# Editing a Nanobody Against an Archaeal Transcription Elongation Factor

The target is a transcription elongation factor from the TACK group of archaea; the sequence shown may be only one domain of it.

Target sequence: MGRKKRRRTFALKRVKRQSSMFRCPSCQHTSIVIDIDRKAGIARISCINCGLKRTIEVGEEEEQVDVYARFYDSFTEGT

The binder is a nanobody, a single antibody domain that reaches its target mainly through three loops, CDR1, CDR2 and CDR3. Residues are numbered sequentially along each chain, not by an antibody scheme.

Starting design: DVQLVESGGGLVQPGGSLRLSCAASESISSKYTMAWYRQGPGEQRELVAVILSNGNTLYADSVKGRFTISRDNAKNMVYLLMSNLRPEDTAVYYCNRLWAEPWGQGTQVTVSS

Folding the sequences together gives this model.
């Protein structure tokens, strides 16, 4: 979760490179997990609830939220 | 080239417990999301539990409250503690990064009814 929320953290919280769980656009559960393989230049996306799987290319500076946004856009446009 | 060796499977009675272990090459310690999967007879491999690089965990509904995934970064080990086992938990269990290849041989868990 980056600074996109515009909330000032009173303790100046560090930007975490934590993995997050995301809402699945297919089944609506918060069950999407993303694994970025920087050596291979790809991200693997899975839903532990409905079994959806995708592999997409990633840039060197993309983080999970960026991957999710592109995945989500491609999923909704292709639907 | 990552190698994965699953162990700790066996035959148990319903309600029993097992702890599965996954030994991996040094390159998988804390860098990656790791997961346990299972494949029952005639079934496709399914994702069971995930441990993220930050230590957070996520579980399939069928195992929530019964299974616990953990990792030991110093030993390059990933574990699955299975409790209150049921016949439907019978499967070959695998560990890996998120749907990566190659796969290990897996470890058989059999829960007799």
């Amino acid at each position: 979760m980056g600074r996109k929320k515009r909330r000032r953290t009173f303790a100046l919280k560090r930007v975490k490179r934590q993995s997050s769980m995301f809402r699945c656009p297919s089944c609506q559960h918060t069950s999407i997990v993303i694994d970025i393989d920087r050596k291979a230049g790809i991200a693997r996306i899975s839903c532990i609830n409905c079994g959806l799987k995708r592999t997409i290319e990633v840039g060197e500076e993309e983080e999970q939220v960026d991957v999710y946004a592109r995945f989500y856009d491609s999923f909704t446009e292709g639907t | 080239d990552v190698q994965l060796v699953e162990s700790g499977g066996g035959l148990v009675q319903p309600g029993g417990s097992l702890r599965l272990s996954c030994a991996a090459s040094e390159s998988i310690s804390s860098k990656y999301t790791m997961a346990w999967y299972r494949q029952g007879p005639g079934e496709q491999r399914e994702l069971v539990a995930v441990i993220l690089s930050n230590g957070n965990t996520l579980y399939a509904d069928s195992v929530k409250g019964r299974f616990t995934i953990s990792r030991d970064n110093a030993k390059n080990m990933v574990y699955l503690l299975m409790s209150n086992l049921r016949p439907e938990d019978t499967a070959v269990y695998y560990c890996n990064r998120l749907w990566a290849e190659p796969w290990g041989q897996g470890t058989q868990v059999t829960v007799s009814s």

Every structure described here is a computed model of target and binder together, and every outcome is a prediction drawn from such models, not a measurement.

How does the starting design sit? Its CDR3 lies over target strands. The binder's Arg97 forms salt bridges with target Asp35 and Asp37, though target Arg44, of like charge, is close by. Leu98 packs against Val33, Ile34, Asp35 and Ser46 of the target, while Trp99 hydrogen-bonds to Ser46 and rests on Lys53. In CDR2, Leu52 and Ser53 meet target Ser19, and Leu58 covers Met21, Ser31 and Ile48. From CDR1, Thr33 touches Asp35. The target's surface here is mixed: greasy patches, two acidic residues, and many lysines and arginines.

## 1. Leu52→Tyr

What if Leu52, in CDR2, becomes a larger, aromatic tyrosine? The edit is predicted to be neutral, so the running best stays as it is. Leu52 packs only on target Ser19; Tyr52 reaches Ser19, Ser20 and Val33. Meanwhile the binder's Leu58 lets go of target Met21. The wider contact and the loss next door may roughly cancel.

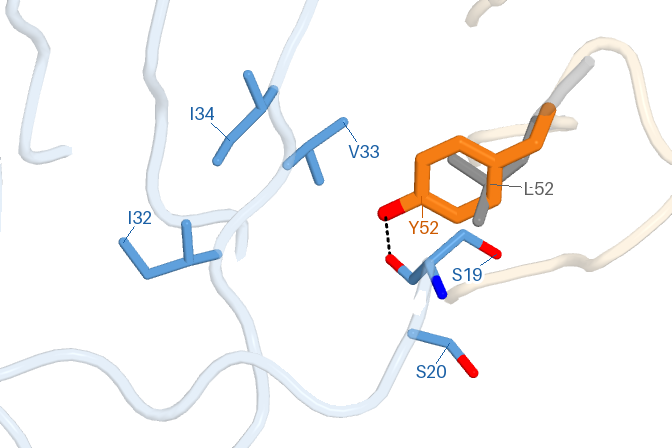
Leu52→Tyr, with the old side chain in gray, the new one in orange and target residues Ser19, Ser20, Ile32, Val33 and Ile34 in blue. Each close-up shows one of several predicted models, with close polar atoms joined by dashes; the text counts only contacts that most of the models share.

## 2. Leu58→Ile, Tyr59→Asp, Arg97→Ile and Ala100→Gly

Can four edits at once, two in CDR2 and two in CDR3, improve the fit? Together they are predicted to be neutral, and none is carried forward. Ile58 holds target Met21 and picks up Val33, but gives up Ser31 and Ile48. Ile97 loses the salt bridges to Asp35 and Asp37, as an uncharged side chain must. Asp59 and Gly100 make no lasting contact, and Trp99 loses Ser46 and Lys53. The binder also settles differently, with Thr33 and Ser53 now hydrogen-bonding to target Asp35. These new bonds may offset the losses, but the edits cannot be judged one by one.

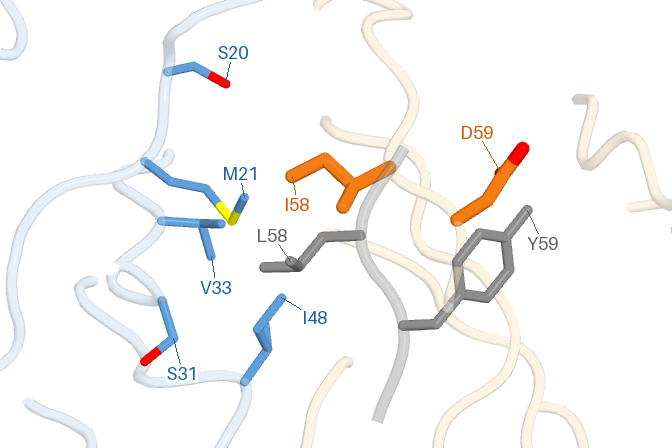
Leu58→Ile and Tyr59→Asp, with target residues Ser20, Met21, Ser31, Val33 and Ile48.

## 3. Leu58→Asn

What does a polar asparagine do at position 58, in place of greasy leucine? This single edit is predicted to be beneficial, and the mutant becomes the running best. Asn58 still packs on target Met21 and Ile48 but drops Ser31, so a count of neighbours does not explain the gain. Perhaps a polar side chain simply suits this mixed spot better than a greasy one.

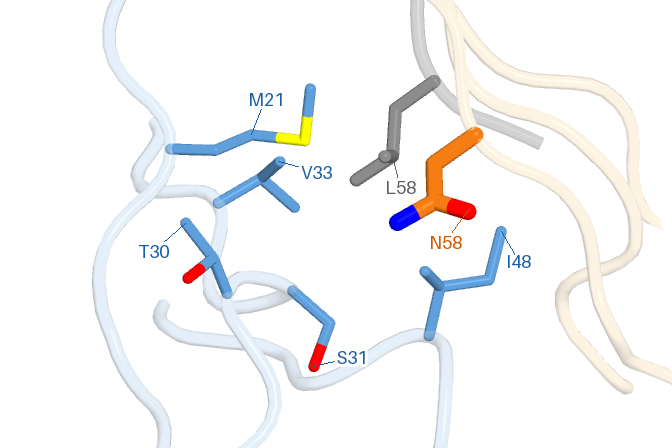
Leu58→Asn, with target residues Met21, Thr30, Ser31, Val33 and Ile48.

## 4. Lys31→Asp

Lys31 sits in CDR1 without a lasting contact to the target. Does it matter if its charge is reversed? The edit is predicted to be beneficial, and Asp31 joins the running best. Its only direct contact is a marginal one with target Asp35, which is also acidic, so that cannot be the source of the gain. Elsewhere, the binder's Thr33 gains a backbone hydrogen bond to Asp35, and Arg97 packs on Asp37, while Leu98 leaves Ile34. A likely factor is the removal of a positive charge facing a target rich in lysine and arginine.

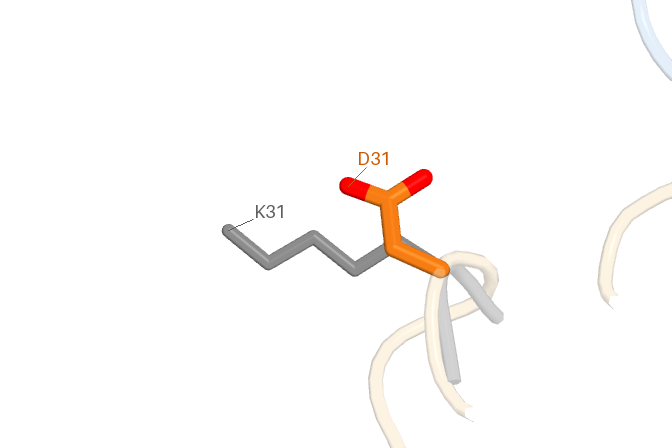
Lys31→Asp, with the old binder laid onto the new pose; no target residue is close enough to be drawn.

## 5. Asp31→Ile, Asn54→Ser, Thr57→Pro and Leu98→Ile

What happens when CDR1, CDR2 and CDR3 all change together? The combined mutant is predicted to be beneficial, and all four edits move into the running best. Ile31 packs on target Val15 and pairs backbone to backbone with Gln18. Ser54 gives up the hydrogen bond that Asn54 made to the backbone of Ser19, and Pro57, like Thr57, only grazes Met21. Ile98 keeps Val33 and Asp35 but leaves Arg44 and Ser46. Nearby, Tyr32 now packs on Gln18 and Thr33 on Val33, while Thr33 lets go of Asp35 and Arg97 of Asp37. The new CDR1 contacts, greasy Ile31 on greasy Val15 among them, may help, but nothing here separates the four contributions.

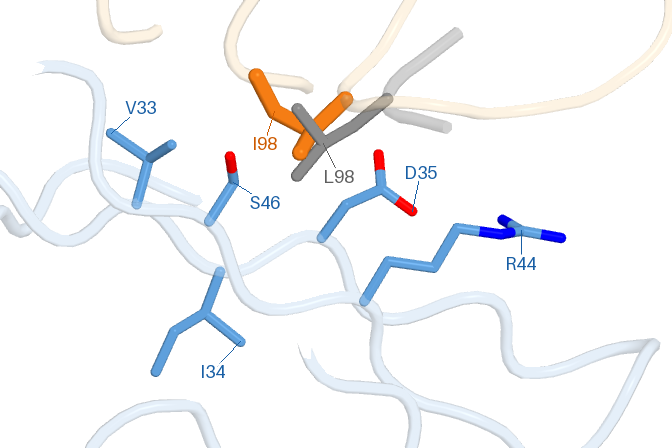
Leu98→Ile, with target residues Val33, Ile34, Asp35, Arg44 and Ser46.

## 6. Ser53→Lys

Would a long, charged lysine do more than the small Ser53 in CDR2? The edit is predicted to be deleterious, and serine stays. The side chain of Ser53 hydrogen-bonds to the backbone of target Gln18; in the mutant, only the backbone of Lys53 bonds, to Ser19. Tyr32 gains contacts with Ser19, Ile36 and Gln64, yet these do not rescue the result. One plausible cost is bringing a positive charge close to the target's own Lys16 and Arg17.

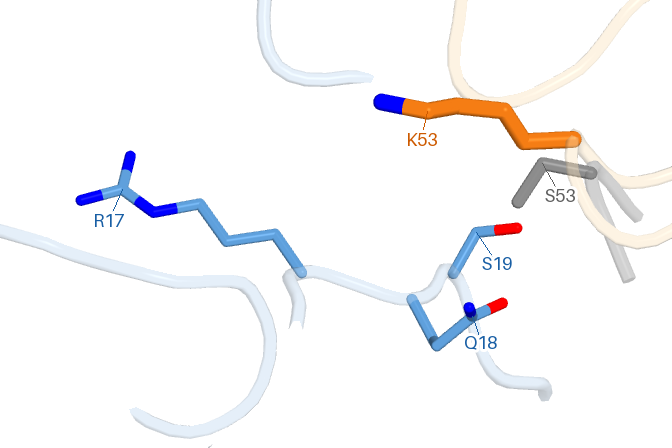
Ser53→Lys, with target residues Arg17, Gln18 and Ser19.

## 7. Trp99→Phe

Trp99, in CDR3, both packs and hydrogen-bonds. Is phenylalanine, another aromatic, a fair substitute? The edit is predicted to be strongly deleterious, so tryptophan remains. Phe99 still packs on target Lys53, and on Ser46 too, but the hydrogen bond to Ser46 is gone. Phenylalanine's ring has no polar group to make one, which probably accounts for part of the loss.

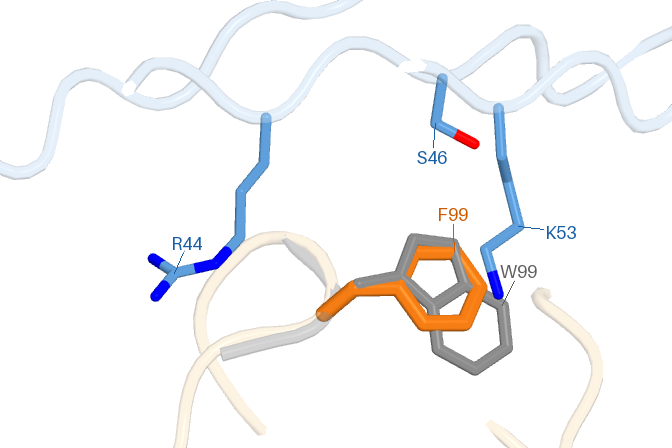
Trp99→Phe, with target residues Arg44, Ser46 and Lys53.

## 8. Asn58→Leu

With the other loops now changed, does leucine suit position 58 again? It is predicted to be deleterious, and Asn58 is kept. Leu58 touches the same target residues as asparagine, Met21 and Ile48; the one recorded loss is between the binder's Leu52 and target Ser20. As the neighbours hardly change, the missing polar group is a reasonable suspect.

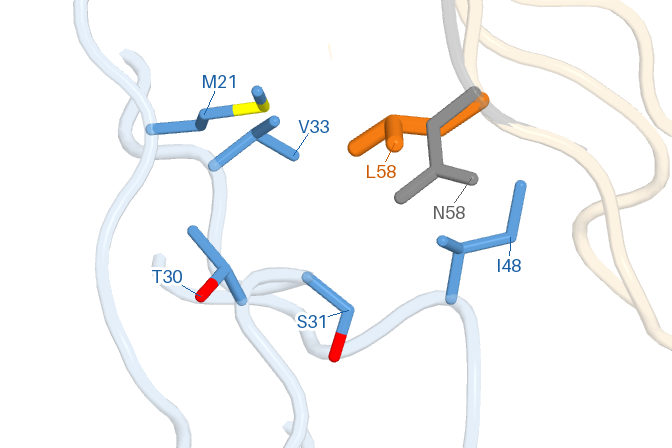
Asn58→Leu, with target residues Met21, Thr30, Ser31, Val33 and Ile48.

## 9. Thr33→Arg, Ser54→Asn, Asn58→Leu and Ile98→Leu

What if that leucine comes along with three more edits, spread over all three loops? The mutant is predicted to be strongly deleterious, and the running best is unchanged. The model settles on no trustworthy placement, so there are no new contacts to read. What is at stake includes Thr33's hydrogen bond to the backbone of target Gln18 and Ile98's packing on Val33 and Asp35. Leu58 is predicted to hurt by itself, but the rest of the damage cannot be assigned.

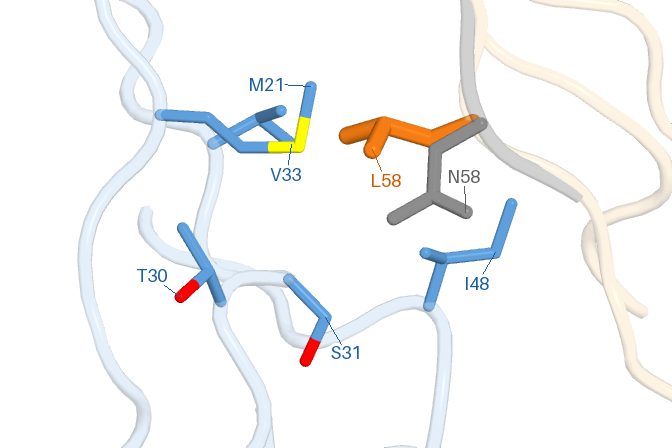
Asn58→Leu, with the variant laid onto the earlier design's pose and target residues Met21, Thr30, Ser31, Val33 and Ile48.

## 10. Trp99→His

Histidine is smaller than tryptophan but, unlike phenylalanine, has polar ring atoms. Is that enough at position 99? The edit is predicted to be deleterious, and Trp99 stays. His99 still packs on target Lys53, but the hydrogen bond to Ser46 does not form. Its smaller ring may not reach as well.

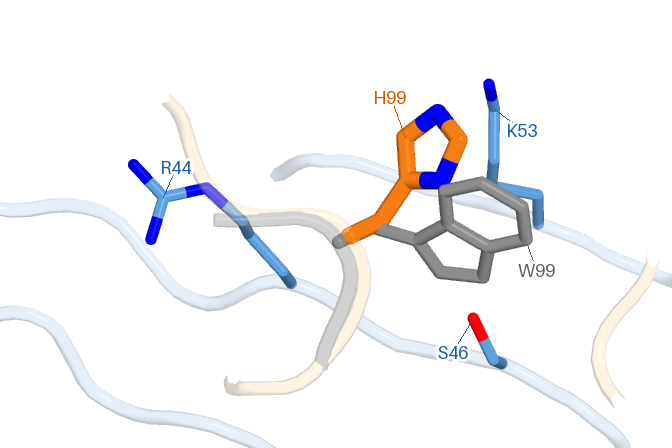
Trp99→His, with target residues Arg44, Ser46 and Lys53.

## 11. Tyr32→Arg

Can Tyr32, in CDR1, give way to a long, charged arginine? The prediction is strongly deleterious, and the edit is dropped. Tyr32 packs on target Gln18, whereas Arg32 turns to Gln64 instead. An added positive charge is probably unwelcome near the target's basic stretch around Lys16 and Arg17.

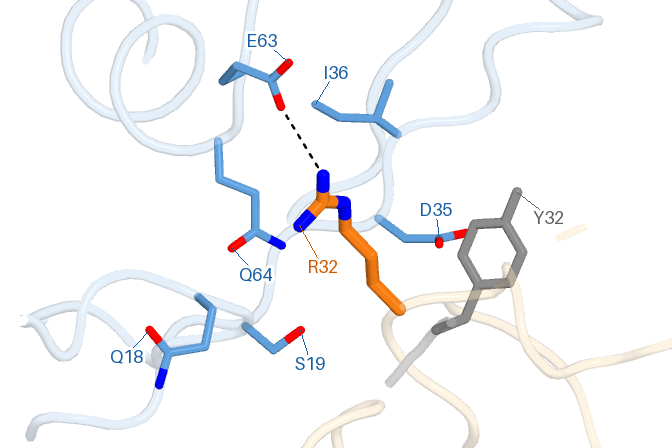
Tyr32→Arg, with target residues Gln18, Ser19, Asp35, Ile36, Glu63 and Gln64.

## 12. Asn58→Val

Valine is closer to asparagine in size than leucine is. Does that make it acceptable at position 58? No: the edit is predicted to be strongly deleterious, and asparagine holds its place. Val58 keeps both target Met21 and Ile48, while Thr33 loses Val33 and Leu52 loses Ser20. Valine, too, lacks a polar group, though the contacts do not show why it fares worse than leucine.

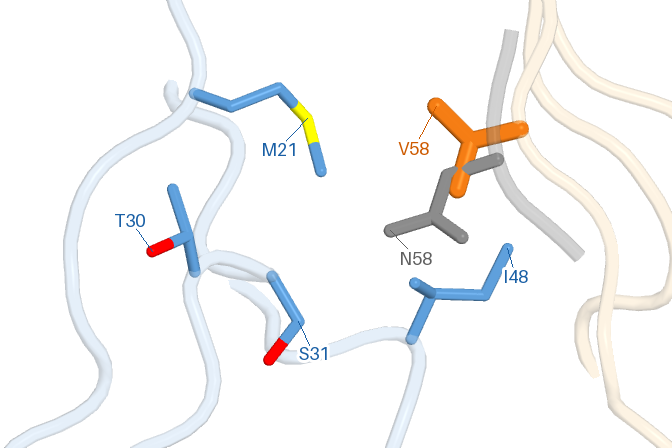
Asn58→Val, with target residues Met21, Thr30, Ser31 and Ile48.

## 13. Arg97→Leu

How much rests on the charge of Arg97, in CDR3? Replacing it with leucine is predicted to be strongly deleterious, so arginine stays. Arg97 packs on target Asp35 and forms a salt bridge with it; Leu97 finds no lasting partner and cannot form one. The binder shifts, with Ile31 and Tyr32 making new contacts around Asp35, Asp37 and Arg44, while Tyr32 leaves Gln18, Leu52 leaves Met21 and Asn58 leaves Ile48. Loss of the charge pair is the likeliest cause.

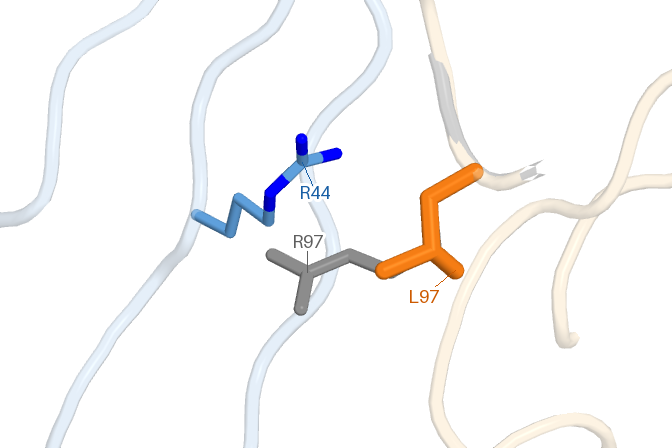
Arg97→Leu, with the old binder laid onto the new pose and target residue Arg44.

## 14. Ile98→Phe

Would a big aromatic ring fill more space than Ile98 does? It does, and yet the edit is predicted to be strongly deleterious and is not kept. Phe98 holds target Val33 and Asp35 and adds Arg44, Ile45 and Ser46. In exchange, Tyr32 loses Gln18, Thr33 loses Val33, and Arg97 moves its packing from Asp35 to Asp37. The bulkier side chain may be pushing its neighbours out of place.

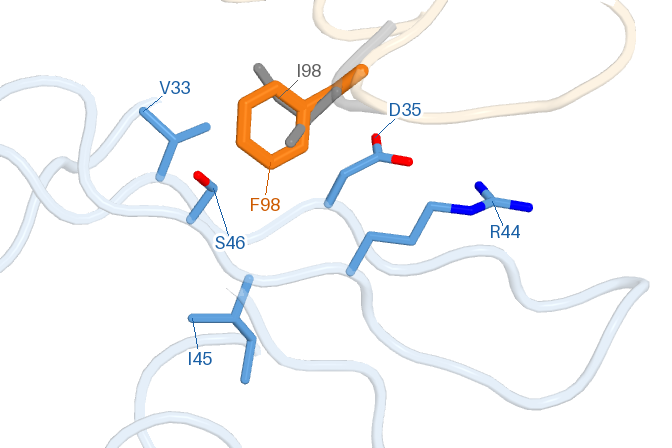
Ile98→Phe, with target residues Val33, Asp35, Arg44, Ile45 and Ser46.

## 15. Arg97→Tyr

If leucine is too plain for position 97, can tyrosine, with its ring and hydroxyl, do the job? It is predicted to be strongly deleterious as well, and Arg97 remains. Tyr97 makes no lasting contact, and the salt bridge to target Asp35 is lost. The binder again moves: Trp99 gains a backbone hydrogen bond to Lys53, but Tyr32 leaves Gln18, Asn58 leaves Ile48 and Ile98 leaves Val33. Tyrosine is large and polar but carries no positive charge to answer the aspartate.

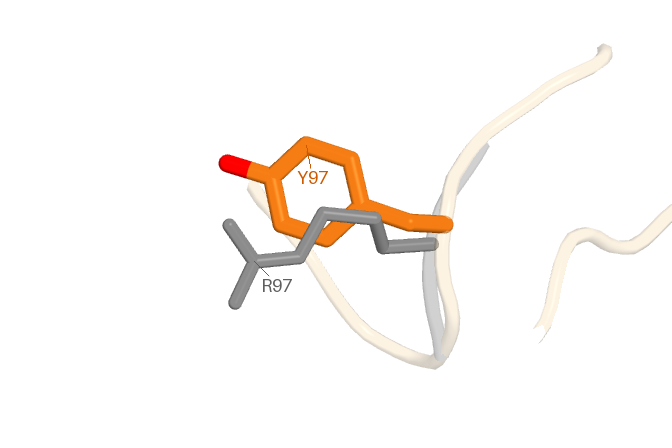
Arg97→Tyr, with the old binder laid onto the new pose; no target residue is close enough to be drawn.

## 16. Leu52→Phe, Ser53→Arg, Asn58→Phe and Arg97→Glu

What if CDR2 takes on two aromatic rings and an arginine while position 97 turns acidic? The mutant is predicted to be strongly deleterious, and none of the edits is adopted. No reliable placement emerges, so its contacts cannot be compared. Glu97 would set a negative charge against target Asp35, a likely problem, but the shares of the four edits stay unknown.

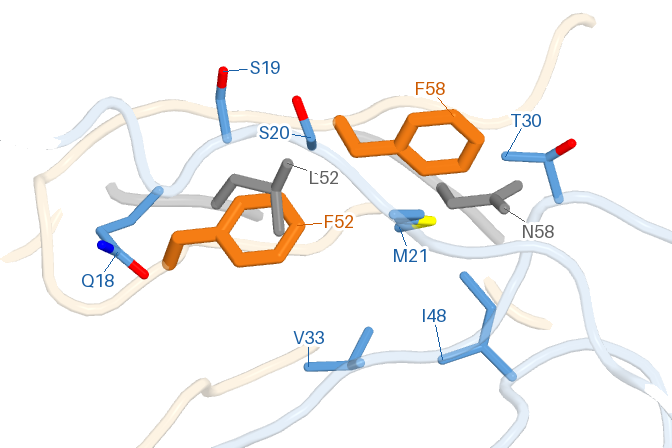
Leu52→Phe and Asn58→Phe, with target residues Gln18, Ser19, Ser20, Met21, Thr30, Val33 and Ile48.

## The final design

The overall best is the mutant from the fifth trial. It differs from the start by Lys31→Ile, Asn54→Ser, Thr57→Pro, Leu58→Asn and Leu98→Ile, and its predicted improvement over the start is large.

Final design: DVQLVESGGGLVQPGGSLRLSCAASESISSIYTMAWYRQGPGEQRELVAVILSSGNPNYADSVKGRFTISRDNAKNMVYLLMSNLRPEDTAVYYCNRIWAEPWGQGTQVTVSS

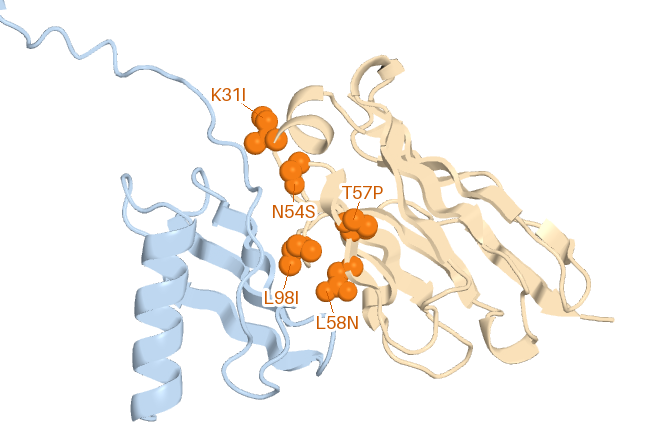
The whole final complex, with the target in pale blue, the binder in pale orange and the side chains that differ from the start as orange spheres.

## What this target wants from a binder

The predictions favor a positive charge at position 97, facing target Asp35: neutral leucine and tyrosine both fail there in the final setting. An earlier mutant without Arg97 came out neutral, but in a shifted pose and with other edits. At position 99 they favor tryptophan, which packs on Lys53 and hydrogen-bonds to Ser46; phenylalanine and histidine lose that bond.

Position 58, beside Met21 and Ile48, wants polar asparagine rather than leucine or valine. Position 53 wants a small serine that can bond to the backbone of Gln18. Position 32 favors tyrosine over arginine. Position 98 wants a greasy side chain of moderate size, since phenylalanine fills more space but disturbs its neighbours; whether isoleucine beats leucine is untested in isolation. Position 52 appears tolerant, as tyrosine matches leucine there.

What should be avoided? Chiefly, extra positive charge near the target's basic loop: lysine at 53 and arginine at 32 are both predicted to hurt, and removing Lys31 to help. Isoleucine at 31 looks promising through Val15 and Gln18, but it arrived with three other edits, so its own share, like that of Ser54 and Pro57, remains open.